# Mutational analysis of a nanobody designed against a DUF4102 domain

The target is a DUF4102 domain-containing protein from Gammaproteobacteria. The site combines a strand, the loops near it and an adjoining helical face, mixing nonpolar and charged side chains. The binder is a 118-residue nanobody (VHH). All structures and effects on binding are computed rather than measured.

Target sequence: MAIQAKPLTNTEVKAAKATDKELSLHDGGGLLLFVKPSGTKTWRFRYYKTTTKKRAMMAFGAYPAVSLADARRMRDETRQLLANGIDPLINRENEHQQGDGRRQRKRATSD

Starting nanobody: QVQLVETGGGLVQPGGSLKLSCAASGSISSINNMGWYRQAPGKQRELVATMFLGLPIISEDSVKGRFTISRDNAKNTVYLQMNSLKPEDTAVYYCNAFDSYYDGEQYWGQGTQVTVSS

In silico complex, binder last:
Amino acid sequence: MAIQAKPLTNTEVKAAKATDKELSLHDGGGLLLFVKPSGTKTWRFRYYKTTTKKRAMMAFGAYPAVSLADARRMRDETRQLLANGIDPLINRENEHQQGDGRRQRKRATSD
Amino acid sequence: QVQLVETGGGLVQPGGSLKLSCAASGSISSINNMGWYRQAPGKQRELVATMFLGLPIISEDSVKGRFTISRDNAKNTVYLQMNSLKPEDTAVYYCNAFDSYYDGEQYWGQGTQVTVSS
């Protein structure tokens, strides 16, 4: 079993600073805070696609507008989608009607 | 370039309701997230609710159980239904849109004032 990261605190998130390189802080469960040298802090979520098992990354928005608590909720809801076999960022292949019986979806994109 | 236009703000009494609307136009093909933030005087901008990848996410701390978000994809419009309004909800409400792919570009509307006062 891999060593699990200690969850972030609000104090750590508020105080985080990068100097020359982007800094990434880990909250666990795939949630990351990316801190740029400019001071910009963005929430990201790292995961594996359900069908291909390839790694993917998505943005949740910027701190402080998106709080640690909000980012954690976004992570948890996204993890529920993944647990149900639903990839949160859908590419062109979704046009091929995978599981489409319940949706009118989307896209250009078998939409 | 994406433009976002908010409507529906105004003055309302405590306990009242308002429905905000935000329509996106321009180069919108890459936009897959639209939602609402608010900023009260002297405070930082905070997430209120967003249609995140087709899923409604509502901030638990400030608006739990009172606000509902929905999206009309054909019109590229997101709505915020605000019920049981309180003076603490007084703020400028901003529409936000972005693409979650990588660090997609974010767009902001001009804001619409919501004032809850007796």

Numbering is sequential along each chain. In the starting model, the nanobody framework rests on target Pro64, Ala65, Val66 and Asp70, CDR2 covers a nonpolar patch around target Met58 and Phe60, and CDR3 pairs with the backbone of target Ala59. Each variant carries one nanobody mutation and is compared with the reference, the best design up to that point.

## The CDR loops around the target strand

Ser30Pro replaces a CDR1 serine that has no steady target contact. The variant is predicted to keep the affinity of the reference. Proline only grazes target Arg92, and CDR2 loses some packing on target Met58 and Pro88, without evident cost.

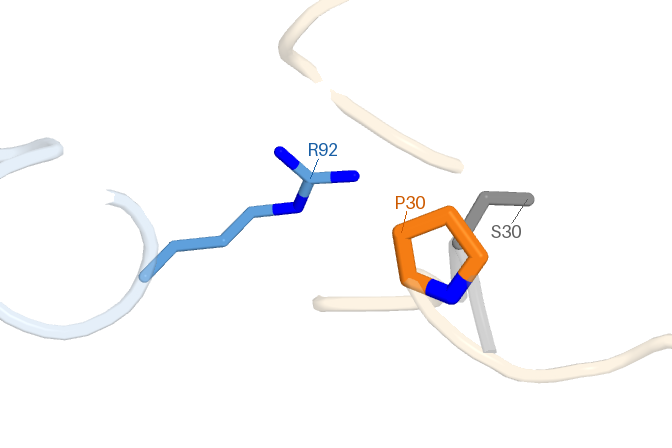
Ser30Pro near target Arg92, with the old binder overlaid on the new pose, the old side chain gray, the new one orange and target residues blue. These views use one predicted model apiece and draw its polar contacts as dashes; the discussion ignores those that don't recur across predictions.

Ser100Phe alters a CDR3 residue that lies against target Met58 and hydrogen bonds to the backbone of target Ala59. The computed effect is inconsequential. The pose shifts, and phenylalanine retains the Met58 contact and the backbone pairing but loses the other bond to Ala59. New CDR2 contacts with target Glu77 and Thr78 may compensate.

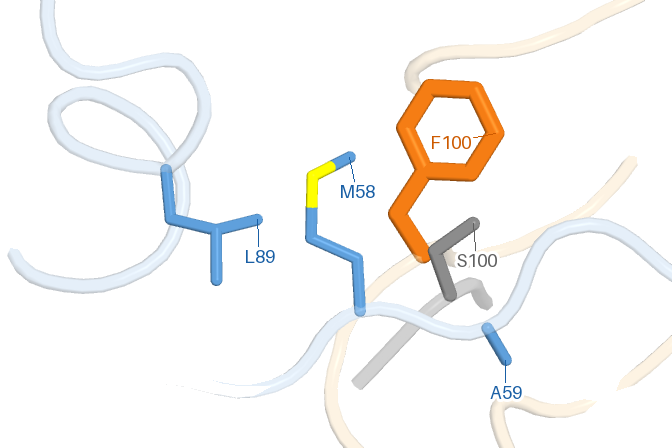
Ser100Phe with target Met58, Ala59 and Leu89.

Tyr102Arg exchanges a CDR3 tyrosine that only brushes target Ala59. The prediction suggests no real difference in affinity. The pose moves and arginine finds no steady partner, so one long, largely unused side chain seems to replace another.

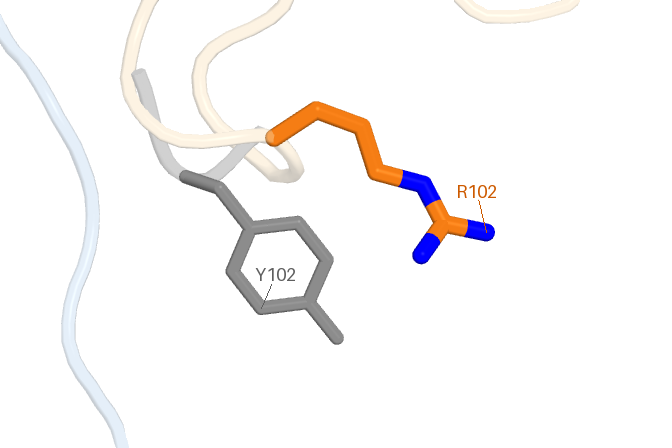
Tyr102Arg, with no target residue close enough to be drawn.

Leu53Ala shortens a CDR2 side chain that contacts target Met58, Pro88 and Leu89. Affinity is expected to hold. Alanine reaches only Pro88, but a new backbone hydrogen bond between nanobody Ser59 and target Arg73 may offset the lost packing.

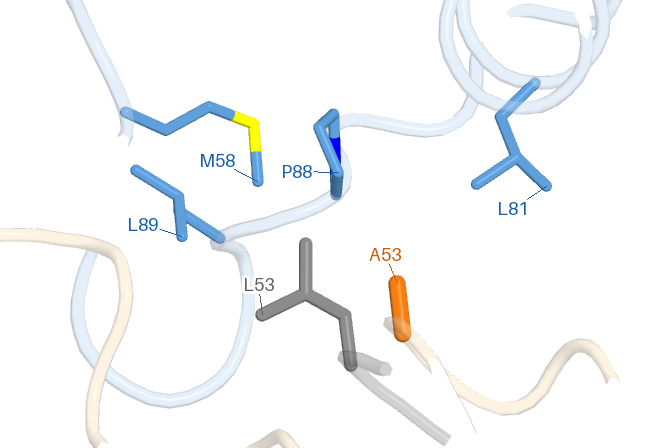
Leu53Ala with target Met58, Leu81, Pro88 and Leu89.

Tyr101Leu replaces a CDR3 ring resting on target Leu89. The modelled effect is negligible. Leucine makes the same contact, suggesting that a nonpolar surface suffices here.

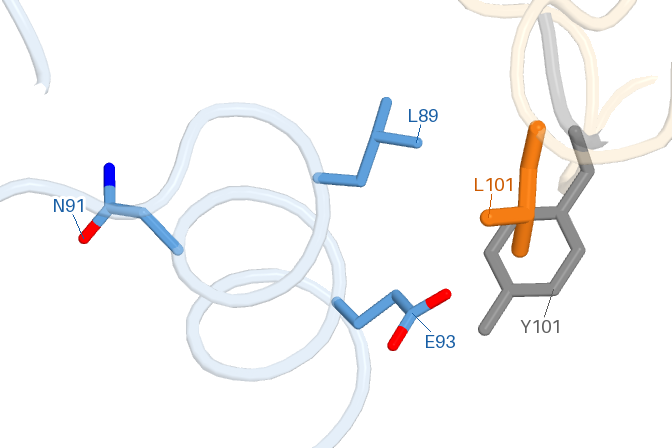
Tyr101Leu with target Leu89, Asn91 and Glu93.

Pro56Ala changes a CDR2 residue with no stable target contact. Predicted affinity is probably no different. Alanine also stays clear of the target, and the loop apparently does not need proline's rigidity.

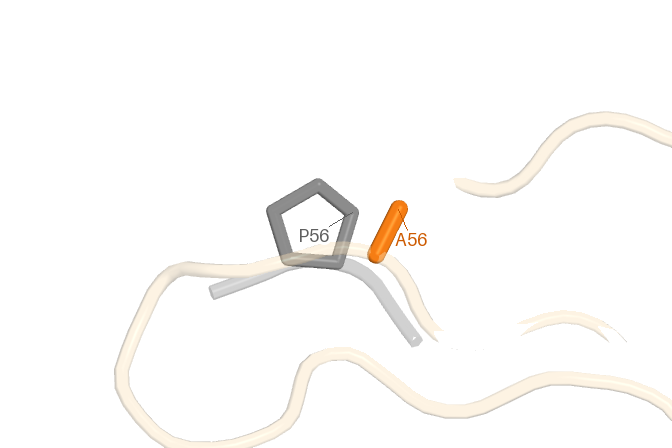
Pro56Ala, with no target residue within drawing range.

## CDR1, CDR2 and the target helices

Asn32His affects a CDR1 residue in marginal contact with target Leu89. The variant is predicted to bind much as the reference does. Histidine grazes target Arg92 instead, and nanobody Leu55 leaves target Leu81. Neither side chain at position 32 seems close enough to contribute much.

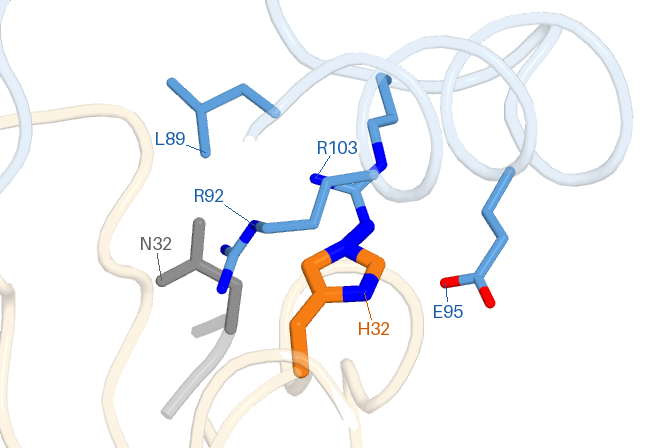
Asn32His with target Leu89, Arg92, Glu95 and Arg103.

Phe52Trp enlarges the CDR2 ring that sits on target Met58 and Phe60. The computed verdict is neutral. In a shifted pose, tryptophan keeps both contacts, reaches target Met74 and hydrogen bonds to target Thr78. The contacts do not explain why these additions bring no gain.

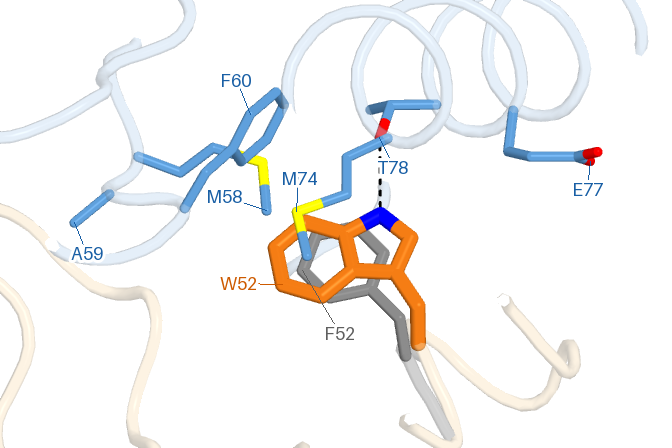
Phe52Trp with target Met58, Ala59, Phe60, Met74, Glu77 and Thr78, the old binder overlaid on the new pose.

Ile31Tyr replaces a CDR1 isoleucine that lacks a steady target contact. The prediction points to a gain in affinity, and the variant becomes the reference. The pose shifts and tyrosine lies against target Asn91, Arg92 and Glu95. Nanobody Ser29 now hydrogen bonds to target Glu95, and nanobody Tyr102 to target His96. A long ring with a polar tip plausibly suits this polar helix, extending the interface enough to outweigh some lost CDR2 packing.

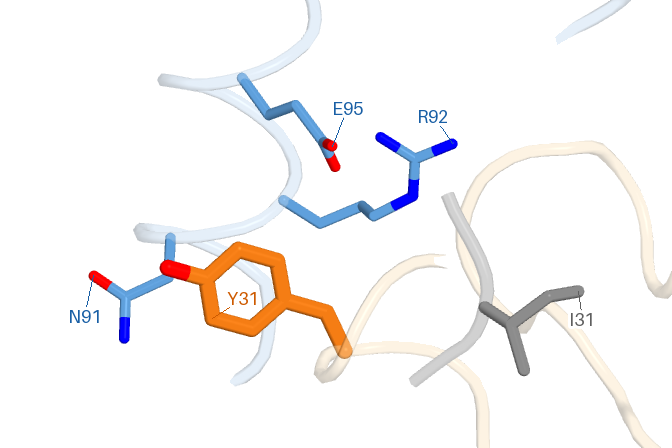
Ile31Tyr with target Asn91, Arg92 and Glu95, the old binder overlaid on the new pose.

Thr50Asn changes a CDR2 residue that lightly touches target Met74. The variant is expected to match the reference in affinity. Asparagine preserves that touch, and nanobody Leu53 gains contact with target Thr78. The two small polar side chains appear interchangeable.

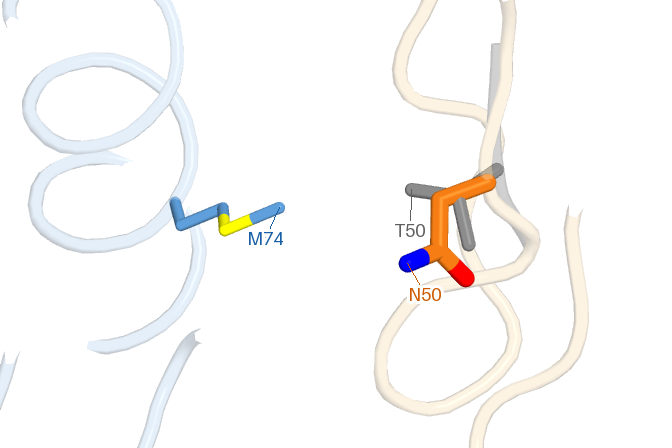
Thr50Asn with target Met74.

## Charged edges and the nonpolar patch

Asp103Glu lengthens a CDR3 side chain that forms a salt bridge with target Arg44. The computed effect is beneficial, and the mutation is carried forward with Ile31Tyr. Glutamate makes only glancing contacts with target Lys36, Arg44 and Ala59, and the salt bridge is gone. Nanobody Ser30 settles against target Arg92, while Ser29 and Tyr31 lose contacts. These changes do not explain the gain, although a longer acidic side chain may suit the generally basic surroundings.

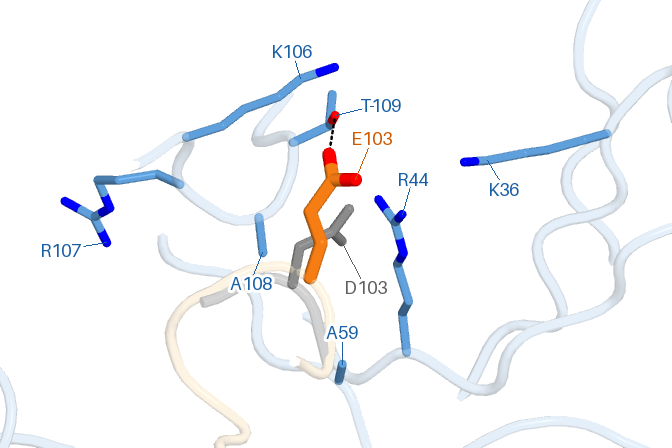
Asp103Glu with target Lys36, Arg44, Ala59 and Lys106 to Thr109.

Ser30Gly removes the side chain now resting on target Arg92. The prediction indicates no real change in affinity. Glycine hydrogen bonds to Arg92 through its backbone, while nanobody Tyr102 loses its packing on target His96. As with proline, the serine side chain seems dispensable.

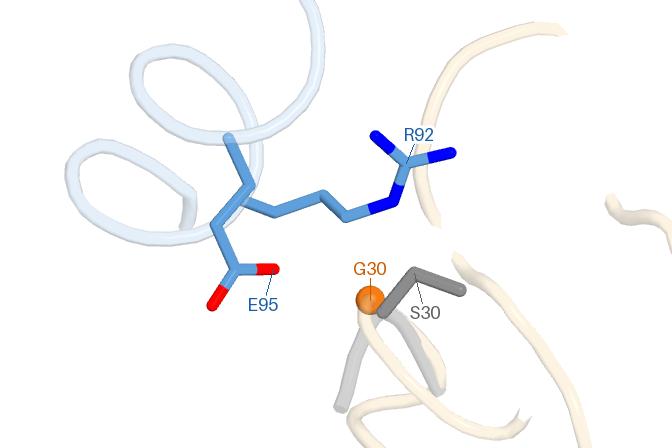
Ser30Gly with target Arg92 and Glu95.

Phe52Tyr adds a hydroxyl to the ring that, in this reference, contacts target Phe60, Met74 and Glu77. The variant is predicted to lose a great deal of affinity. Tyrosine lies on target Met58, Phe60 and Met74 and hydrogen bonds to target Thr78. The tolerated tryptophan made the same contacts in the starting design, so contacts alone cannot account for the loss. Burying a hydroxyl may be costly, or the altered reference may be less accommodating.

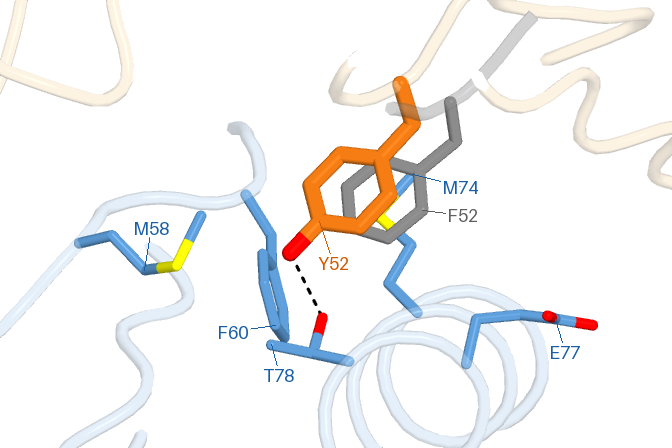
Phe52Tyr with target Met58, Phe60, Met74, Glu77 and Thr78.

Ile57Glu puts a charge on a CDR2 residue that lies against target Met74. The modelled effect is strongly detrimental. Glutamate forms a salt bridge with target Arg73, but gives up Met74 and approaches the like-charged target Glu77. Framework contacts with target Pro64 and Val66 also disappear. Repulsion and lost packing probably outweigh the salt bridge and new hydrogen bonds to the target backbone.

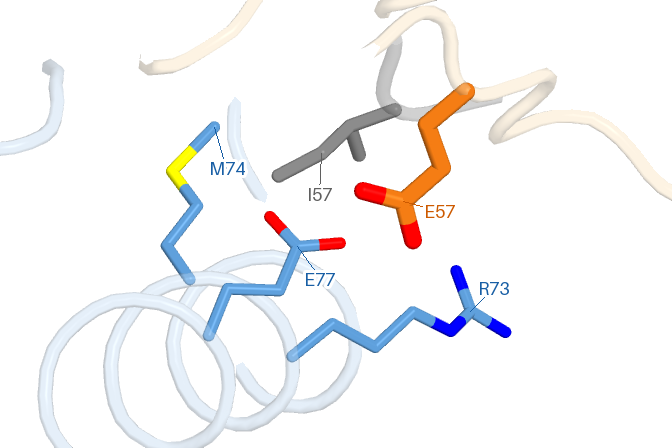
Ile57Glu with target Arg73, Met74 and Glu77.

## CDR3 and the base of CDR2

Tyr102Gly removes a ring that stacks against and hydrogen bonds to target His96. The prediction suggests higher affinity, and this variant becomes the reference. Glycine merely skims target Ala59, and a backbone hydrogen bond between nanobody Ile58 and target Arg73 is lost, so no added contact explains the gain. Because arginine was neutral here in the starting design, the benefit may come from shedding bulk or freeing the CDR3 backbone.

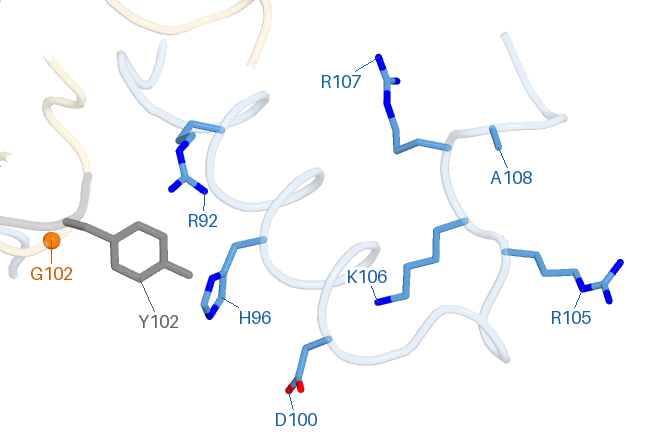
Tyr102Gly with target Arg92, His96, Asp100 and Arg105 to Ala108.

Gln106Glu charges a CDR3 residue that has no steady target contact. Affinity is expected to stay level. Glutamate likewise has no partner, which probably makes the charge immaterial. Hydrogen bonds from nanobody Ile58 to target Arg73 and nanobody Ser59 to target Asp70 appear without evident benefit.

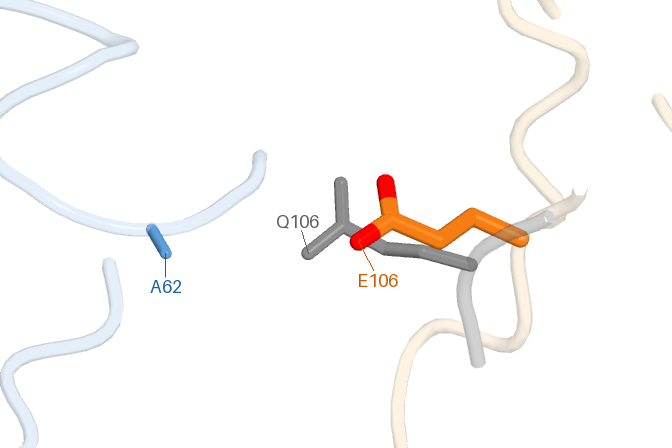
Gln106Glu with target Ala62.

Phe98Ser removes a CDR3 ring covering target Ala59, Phe60 and Gly61. The computed effect is inconsequential. Serine makes no steady contact, and the same two hydrogen bonds to target Arg73 and Asp70 appear. They may compensate, or the ring may contribute less than its position suggests.

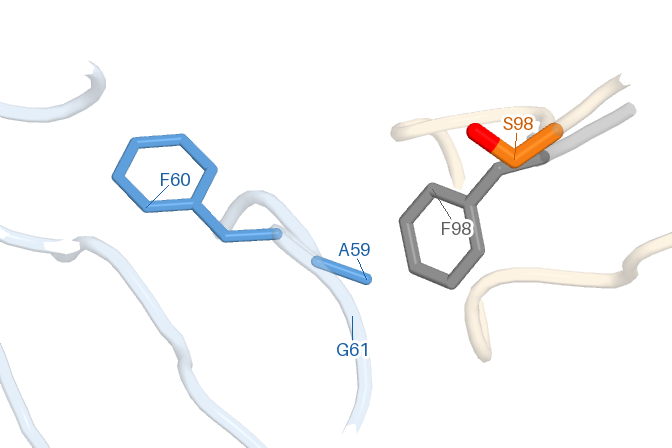
Phe98Ser with target Ala59, Phe60 and Gly61.

Thr50Ala trims the CDR2 residue that brushes target Met74. The prediction points to a loss of affinity. Alanine no longer reaches the target. Since asparagine was tolerated, this position may need a somewhat larger or polar side chain to fill space or support CDR2.

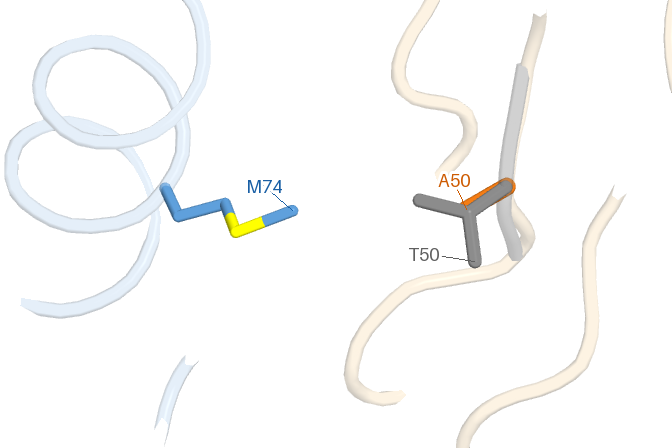
Thr50Ala with target Met74.

## The overall interface

The best design is Ile31Tyr + Asp103Glu + Tyr102Gly. It is predicted to bind far better than the starting nanobody, and its interface is modelled with confidence.

Final nanobody: QVQLVETGGGLVQPGGSLKLSCAASGSISSYNNMGWYRQAPGKQRELVATMFLGLPIISEDSVKGRFTISRDNAKNTVYLQMNSLKPEDTAVYYCNAFDSYGEGEQYWGQGTQVTVSS

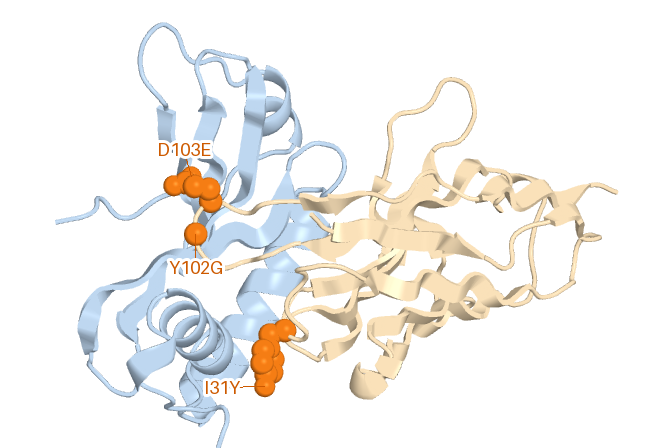
The final complex, with the target pale blue, the binder pale orange and side chains that differ from the start shown as orange spheres.

The predictions favor a binder with a nonpolar center and a more polar rim. At the center, nanobody Phe52 covers target Phe60 and Met74, and Ile57 lies against target Arg73 and Met74. Phenylalanine at 52, a nonpolar side chain at 57 and threonine or asparagine at 50 suit this region. Nanobody Ser100 pairs with target Ala59 through its backbone, while framework Tyr37, Gln44 and Leu47, none of them varied, hold target Pro64 to Val66 and Asp70.

At the rim, the predictions favor tyrosine at nanobody position 31, against target Asn91 and Glu95. Nanobody Ser29, Asp99 and Tyr101 engage the same helix, with Asp99 forming a salt bridge to target Arg92. Glycine is preferred at 102 and glutamate at 103, for reasons that remain uncertain. Positions 30, 32, 53, 56, 98, 100, 101 and 106 tolerate the substitutions tried.

The predictions disfavor tyrosine at 52, alanine at 50 and glutamate at 57, where it sits near target Glu77. An added hydrogen bond or salt bridge does not by itself imply stronger predicted binding at this site.